User: The target is a bacterial plasmid stabilization system protein: MFLKFSPQSALDLEEIGDYIARENPLRAISFLEELEKHCQKITETPEAFPLRKDFAHNLRMAVHGNYLIFFSVEFDMLRIERILHGARKIGELL

The starting design is an antibody Fv: VH: QVQLVQSGAEVKKPGASVKVSCKASGYTLTDYYLNWVRQAPGQGLEWMGEIYPLANSAYYDEKFQGRVTMTRDTSISTAYMELSRLRSDDTAVYYCARAKNRLDHNFGYWGQGTTVTVSS VL: DIQMTQSPSFLSASVGDRVTITCRASQSVYNDVAWYQQKPEKAPKRLIYKASTLDSGVPSRFSGSGSGTEFTLTISSLQPEDFATYYCQQDEDSVWTFGQGTKLEIK

Predicted structure:
């Protein structure tokens, strides 16, 4: 299954990395690597992740620590829509 | 400095295949999506597909599905596009392209292009 | 697929002129539009991304604007090196589509 990042999810990753790097640049690098590997692992069994119809039709969610990975699936493509900190007002950011 | 250096021009007969290479330098091949775009003589740009080299997975425009294969060899920092069952309207310049920013899909770096001529 | 339609397809202008090229998307692409310049027998060069952000090294006479479905590229005072073909591209959808191009020629 092809993994793709939406433009906004690519910006989300950059913001997450910049935020962590203020205190720990090496941890910022390793954490982004963990997130990307997790996204790749989701492509193995995307249907195992719950639909979040409360936010959008066909939107699924995975948890990575304090972060939420929102994605959608179309046939042979998995698109990461957003990666957001769980303390944020998620509905306003989707 | 980021460079994308493509293989040389090719002349093919209808029904044959062509495999164009794109050697990446100045960055780690697996860190960025790599795209293939073609341009027929006197015509506009046409996106063909992209590869995510980290996963060695590709996504194609529907019009090329079943005829195109995009691959890579990370040991030599090289990506490939193979187009099979060539027709005369596949005559074009073929480009590889990469975004400036990680995981973006607009193209800040381009290869020099590879002319593929398909003639009967 | 999201279609990108450029207008005009062909434009004749003089050095020093102000020109505007437009691009319309068949559905909203937010601000996810890039503009490219291509000279004969050369690869395209990105000028603008995210609708209005100039790429590094691009002269300030180039500007982009728009959001949603309508986008413009403006060259405020044409220079001899600006005669080329210009393409818009959307990168919001799953398939990246280009406009058909606008050829800008010397009058």
């Amino acid at each position: 299954m092809f993994l793709k990042f939406s433009p906004q999810s690519a910006l989300d990753l950059e913001e997450i990395g910049d935020y962590i790097a203020r205190e720990n640049p090496l941890r910022a690098i390793s954490f982004l690597e963990e997130l990307e590997k997790h996204c790749q692992k989701i492509t193995e069994t995307p249907e195992a992740f719950p639909l979040r119809k409360d936010f959008a039709h066909n939107l699924r969610m995975a948890v990575h620590g304090n972060y939420l990975i929102f994605f959608s699936v179309e046939f042979d493509m998995l698109r990461i829509e957003r990666i957001l900190h769980g303390a944020r007002k998620i509905g306003e950011l989707l | 400095q980021v460079q994308l250096v493509q293989s040389g021009a090719e002349v093919k007969k209808p029904g044959a295949s062509v495999k164009v290479s794109c050697k990446a330098s100045g960055y780690t091949l697996t860190d960025y999506y790599l795209n293939w775009v073609r341009q027929a003589p006197g015509q506009g740009l046409e996106w063909m597909g992209e590869i995510y080299p980290l996963a060695n997975s590709a996504y194609y425009d529907e019009k090329f599905q079943g005829r195109v294969t995009m691959t890579r060899d990370t040991s030599i920092s090289t990506a490939y596009m193979e187009l099979s069952r060539l027709r005369s309207d596949d005559t074009a310049v073929y480009y590889c392209a990469r975004a400036k920013n990680r995981l973006d899909h607009n193209f800040g770096y381009w290869g020099q292009g590879t002319t593929v001529t398909v003639s009967s | 697929d999201i279609q990108m339609t450029q207008s005009p397809s062909f434009l004749s202008a003089s050095v020093g002129d102000r020109v505007t090229i437009t691009c319309r998307a068949s559905q909203s692409v937010y601000n996810d539009v890039a503009w490219y310049q291509q000279k004969p027998e050369k690869a395209p060069k990105r000028l603008i991304y995210k609708a209005s952000t100039l790429d590094s090294g691009v002269p300030s006479r180039f500007s982009g604007s728009g959001s949603g479905t309508e986008f413009t590229l403006t060259i405020s005072s044409l220079q001899p090196e600006d005669f080329a073909t210009y393409y818009c591209q959307q990168d919001e959808d799953s398939v990246w589509t280009f406009g058909q191009g606008t050829k800008l020629e010397i009058k």

How does it sit on the target?

Expert: The model cannot place it reliably. All structures and outcomes here are computed rather than measured, with each effect drawn from comparing predicted interfaces. Numbering runs sequentially along each chain, and each trial is compared with the parent sequence, the best design so far.

User: What does VH leucine 54 to lysine do?

Expert: Predicted binding is weaker, so the edit is dropped. Neither version has a dependable pose, so contacts cannot explain this CDR-H2 result.

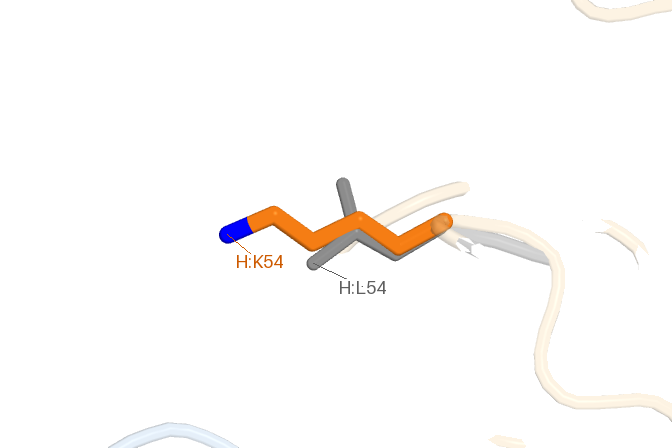
VH leucine 54 to lysine is overlaid on the new pose, old side chain gray and new orange, with no target residue (otherwise blue) near enough to draw. The close-ups each come from a single predicted structure, whose polar contacts are dashed; the text counts only contacts that most of the models share.

User: What about VH leucine 103 to tryptophan with VL aspartate 32 to asparagine?

Expert: Predicted binding is far stronger, and this becomes the parent sequence. A defined pose appears, with VH Trp103 in CDR-H3 nestled against target Phe5, Ala10, Leu13 and Leu32, and VL Asn32 in CDR-L1 against target Pro7. The broad indole plausibly suits that hydrophobic patch, though the trial does not separate the edits.

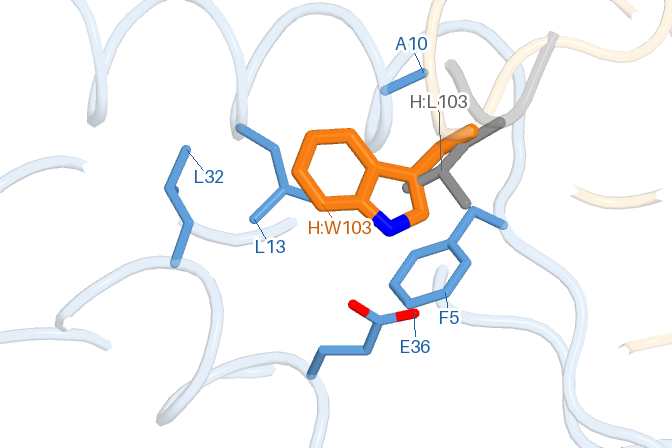
VH leucine 103 to tryptophan is shown with target Phe5, Ala10, Leu13, Leu32 and Glu36.

User: And VH leucine 54 to lysine on this background?

Expert: The predicted effect is positive, and the edit is kept. Leucine only grazes target Glu36, whereas lysine forms salt bridges with target Glu33 and Glu36. VH Arg102 also gains a bridge to Glu33. The charge probably helps only once the binder is seated beside these acids.

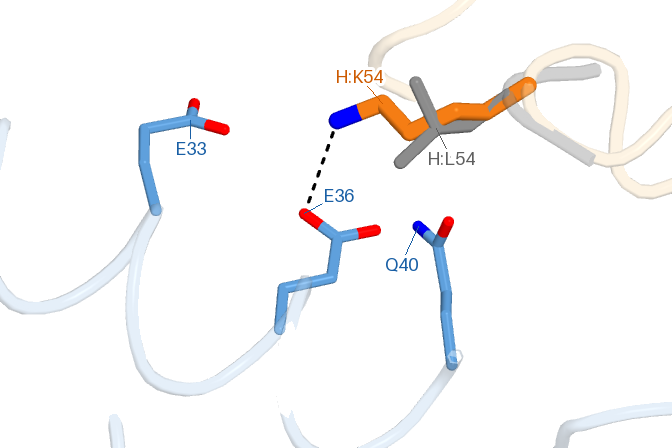
VH leucine 54 to lysine appears beside target Glu33, Glu36 and Gln40.

User: How do VH tyrosine 52 to phenylalanine and VH arginine 102 to tyrosine fare?

Expert: By the model, this variant is far less likely to bind, and its placement becomes uncertain. The edits remove VH Tyr52's hydrogen bond to target Glu36 and VH Arg102's salt bridges to target Glu33 and Glu36. Either loss could matter.

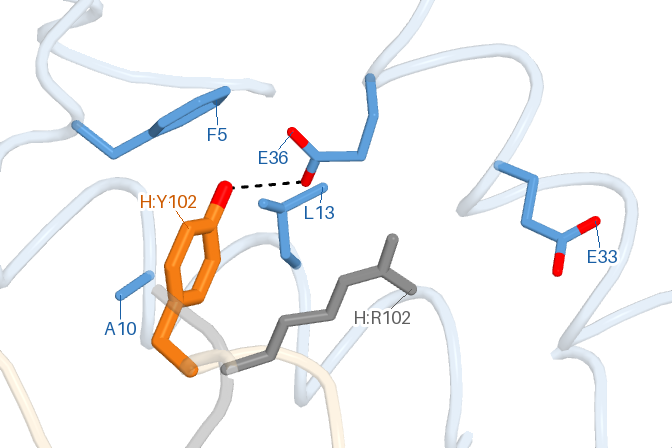
VH arginine 102 to tyrosine is shown with target Phe5, Ala10, Leu13, Glu33 and Glu36.

User: What follows from VH glutamate 50 to tryptophan with VL serine 94 to valine?

Expert: Predicted binding is much weaker, with no reliable pose. In the parent sequence, VH Glu50 lies against target Phe2 and pairs with target Lys4, while VL Ser94 meets target Met77 and makes a backbone hydrogen bond to Lys4. Lost charge pairing or added bulk may be responsible.

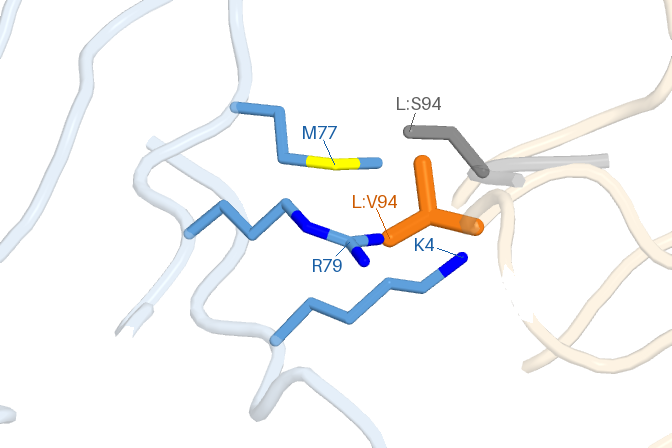
VL serine 94 to valine is overlaid on the earlier pose near target Lys4, Met77 and Arg79.

User: And VH asparagine 101 to leucine with VH arginine 102 to alanine?

Expert: The predicted effect is negative. VH residue 101 skims target Glu14 either way, but alanine loses the arginine's salt bridges, and VH Lys54 loses its bridge to target Glu33. Poorer charge pairing is a likely cause, although neither edit is tested alone.

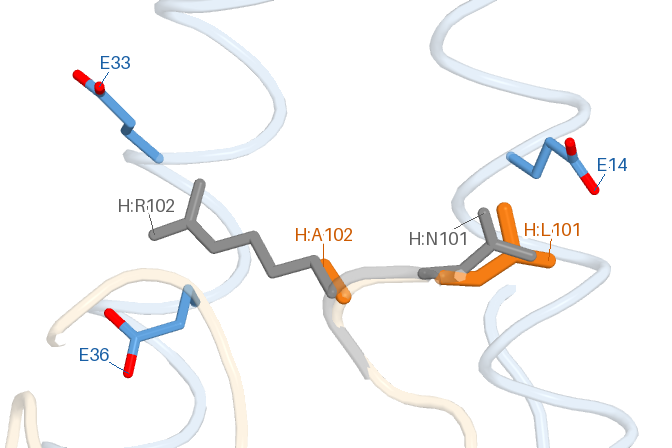
VH asparagine 101 to leucine and arginine 102 to alanine appear with target Glu14, Glu33 and Glu36.

User: What does VH tyrosine 52 to leucine do?

Expert: It makes predicted binding far weaker. Leucine still meets target Phe2 but cannot hydrogen-bond to target Glu36, and VH Lys54 loses contacts too. Tyrosine seems to serve both the aromatic and the acidic neighbor.

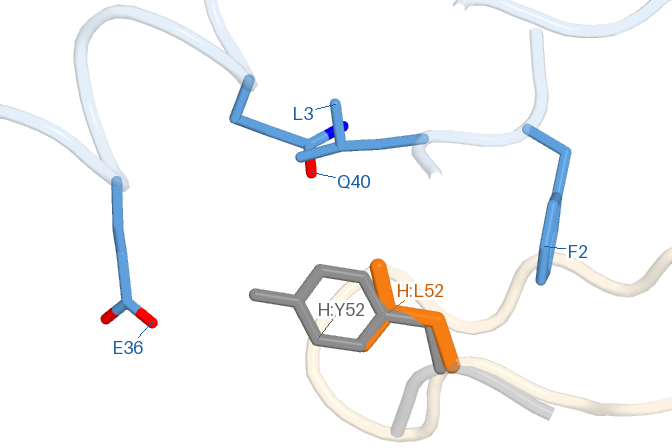
VH tyrosine 52 to leucine is shown with target Phe2, Leu3, Glu36 and Gln40.

User: How about VH glutamate 50 to tyrosine with VH arginine 102 to proline?

Expert: The predicted effect is strongly negative, and the model settles on no pose. Salt bridges to target Lys4, Glu33 and Glu36 are removed together, and proline may also distort CDR-H3.

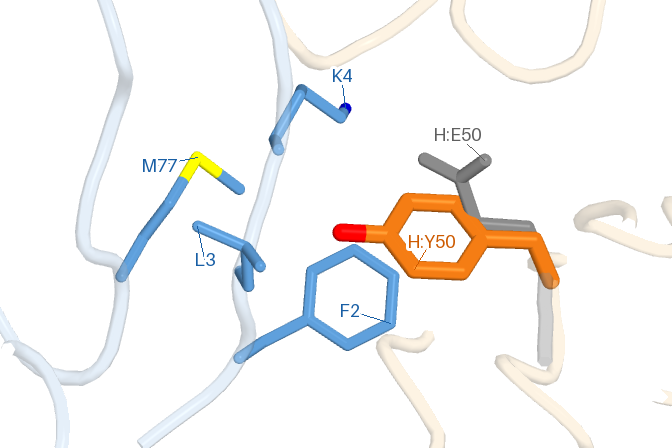
VH glutamate 50 to tyrosine is overlaid on the earlier pose near target Phe2, Leu3, Lys4 and Met77.

User: And VH tryptophan 103 to arginine?

Expert: Binding becomes far less likely, by the model, and the pose is uncertain. Arginine is large, but its charge probably suits the nonpolar patch around target Phe5 and Leu13 poorly.

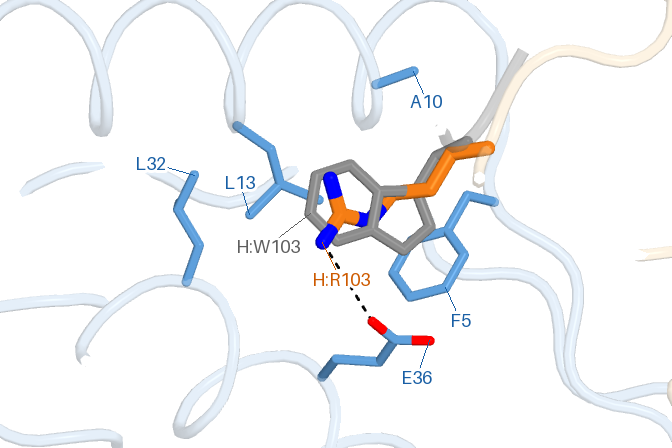
VH tryptophan 103 to arginine appears among target Phe5, Ala10, Leu13, Leu32 and Glu36.

User: What about VH asparagine 101 to valine with VH tryptophan 103 to aspartate?

Expert: Predicted binding is much weaker, again without a trustworthy pose. A small acid is unlikely to replace the indole's hydrophobic contacts, though the valine may contribute too.

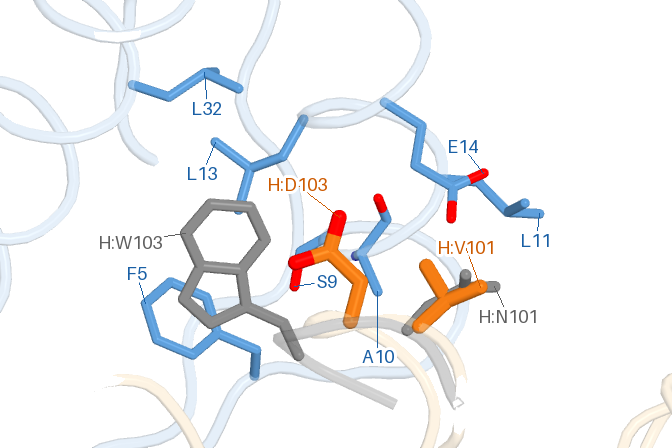
VH asparagine 101 to valine and tryptophan 103 to aspartate are overlaid on the earlier pose near target Phe5, Ala10, Leu13, Glu14 and Leu32.

User: What does VL aspartate 91 to tyrosine do?

Expert: Predicted binding is stronger, and the edit joins the parent sequence. Aspartate in CDR-L3 hardly reaches target Pro7, while tyrosine rests against it, plausibly a favorable pairing of rings. VH Tyr52 gains contact with target Leu3 and Gln40. VH Trp103 gains a hydrogen bond to target Glu36 but loses target Ala10, and VH His105 no longer presses against target Lys4.

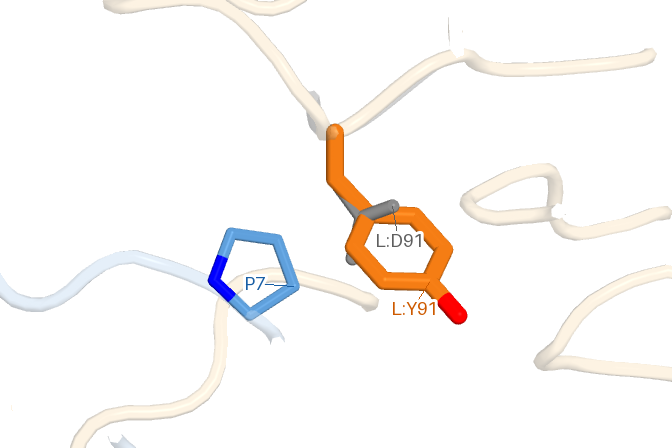
VL aspartate 91 to tyrosine is shown beside target Pro7.

User: And VH tyrosine 52 to phenylalanine with VH tryptophan 103 to phenylalanine?

Expert: The predicted effect is large and negative. Both positions lose their hydrogen bonds to target Glu36. VH Phe52 also loses target Leu3 and Gln40, and VH Phe103 loses target Leu32. Aromatic rings alone appear insufficient for this pair.

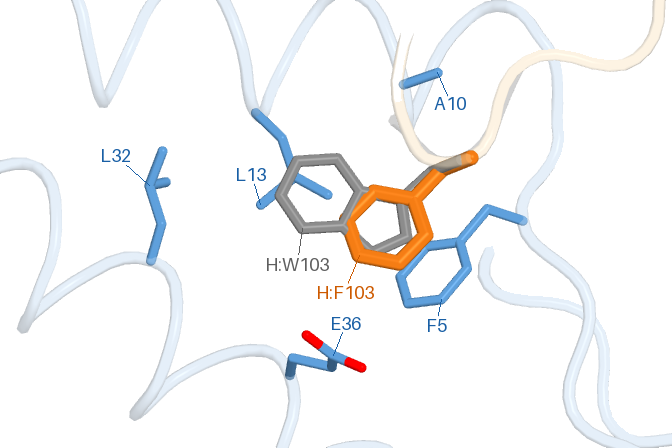
VH tryptophan 103 to phenylalanine appears with target Phe5, Ala10, Leu13, Leu32 and Glu36.

User: How does VH aspartate 104 to tryptophan fare?

Expert: Predicted binding is essentially unchanged, so aspartate stays. It only brushes target Ala10, whereas tryptophan covers target Ala10 and Leu11 and hydrogen-bonds to target Glu14. The contacts do not explain why this brings no gain.

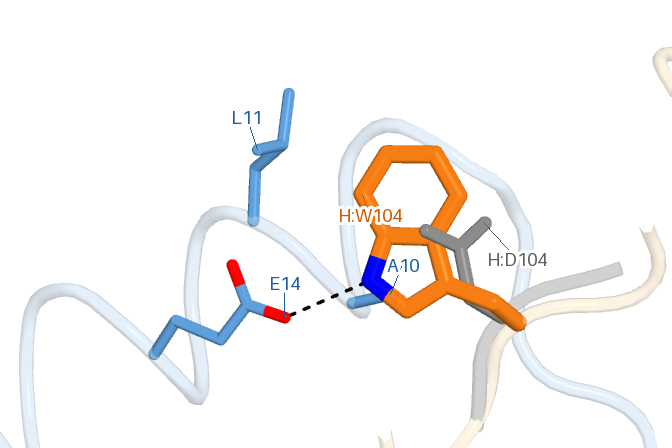
VH aspartate 104 to tryptophan is shown with target Ala10, Leu11 and Glu14.

User: What about VH serine 57 to threonine with VL tryptophan 96 to leucine?

Expert: By the model, this variant is more likely to bind, and both edits carry forward. Threonine adds a faint contact with target Met1 to serine's with target Phe2, while leucine touches target Lys4 less than tryptophan does. VH His105 regains Lys4, and VH Trp103 regains target Ala10. CDR-H3 may settle better, but neither edit can be credited alone.

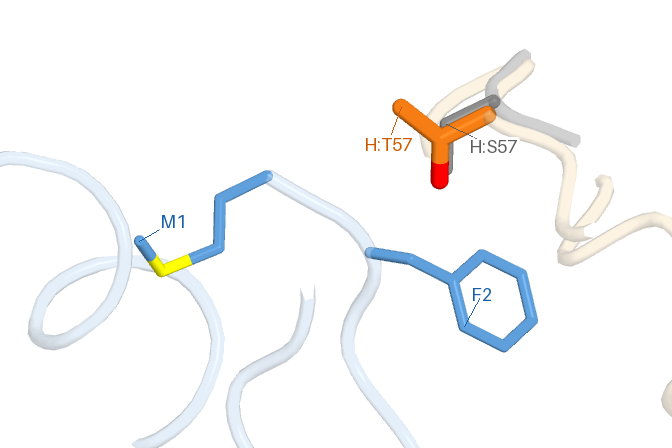
VH serine 57 to threonine appears beside target Met1 and Phe2.

User: And VH glutamate 50 to aspartate?

Expert: Predicted binding is far weaker, and the placement is unreliable. The charge is preserved, which suggests that glutamate's extra length is needed to reach target Lys4 and lie against target Phe2.

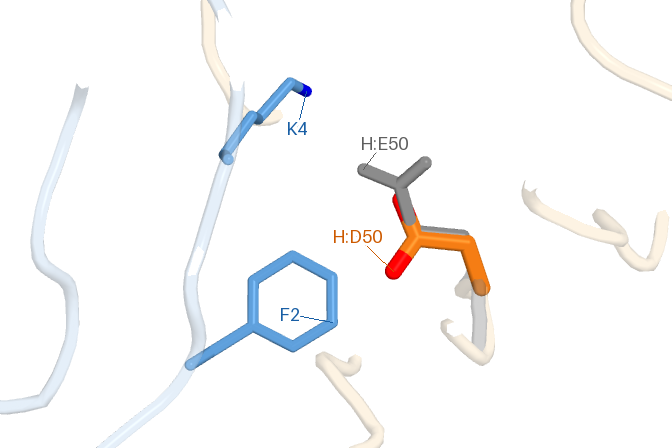
VH glutamate 50 to aspartate is overlaid on the earlier pose near target Phe2 and Lys4.

User: What do VH threonine 57 to arginine and VH tyrosine 59 to threonine do?

Expert: Their predicted effect is strongly negative, leaving no clear pose. In the parent sequence, VH Tyr59 rests against target Phe2 and Met77. Losing that ring, or introducing a bulky charge nearby, could be the cause.

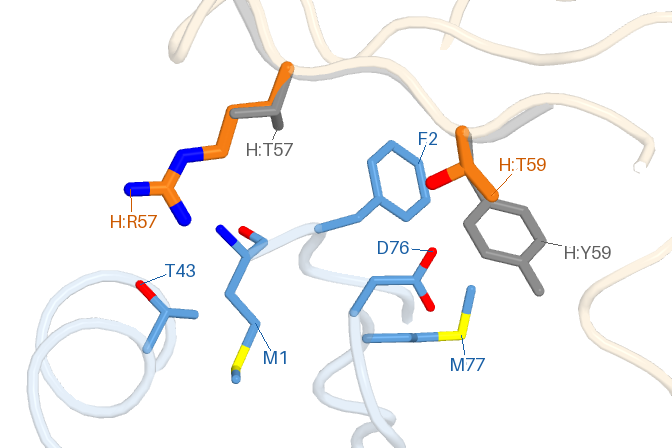
VH threonine 57 to arginine and tyrosine 59 to threonine are overlaid on the earlier pose near target Met1, Phe2, Thr43, Asp76 and Met77.

User: How about VL aspartate 93 to serine?

Expert: The predicted effect is about neutral, and the parent sequence stands. A backbone hydrogen bond to target Lys4 gives way to glancing contacts with target Lys4 and Arg79, so the acidic side chain seems dispensable.

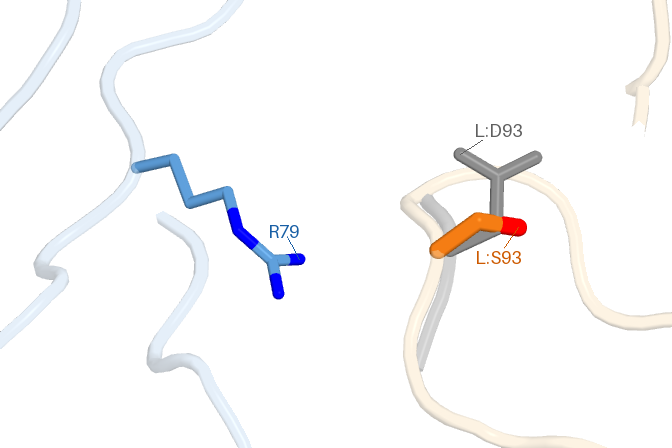
VL aspartate 93 to serine is shown beside target Arg79.

User: Which design ranks highest overall?

Expert: It carries VH Lys54, Thr57 and Trp103 with VL Asn32, Tyr91 and Leu96. Its interface is confidently modelled, and its predicted binding is far stronger than the starting design's.

Its sequence is: VH: QVQLVQSGAEVKKPGASVKVSCKASGYTLTDYYLNWVRQAPGQGLEWMGEIYPKANTAYYDEKFQGRVTMTRDTSISTAYMELSRLRSDDTAVYYCARAKNRWDHNFGYWGQGTTVTVSS VL: DIQMTQSPSFLSASVGDRVTITCRASQSVYNNVAWYQQKPEKAPKRLIYKASTLDSGVPSRFSGSGSGTEFTLTISSLQPEDFATYYCQQYEDSVLTFGQGTKLEIK

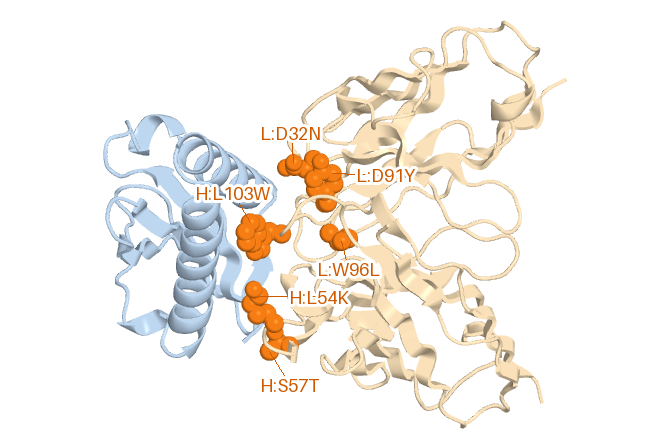
The whole complex shows the target in pale blue and the binder in pale orange, with side chains that differ from the start as orange spheres.

User: What does this target want from a binder?

Expert: The predictions favor tryptophan at VH 103, covering target Phe5, Ala10, Leu13 and Leu32 while hydrogen-bonding to target Glu36. That helical glutamate also takes a hydrogen bond from VH Tyr52 and salt bridges from VH Lys54 and Arg102.

Along the target's strands, they favor a long acid at VH 50 for Lys4 and tyrosines at VH 52 and 59 around Phe2. An aromatic ring at VL 91 suits target Pro7. VH Tyr33 and His105 hydrogen-bond to the target backbone and VL Glu92 pairs with target Arg79, though no trial varies them.

The predictions argue against putting a charge at VH 103, shortening VH Glu50 or making VH Tyr52 aliphatic, and, from paired edits only, against replacing VH Arg102 or Tyr59. Extra contact alone, as at VH 104, need not strengthen predicted binding.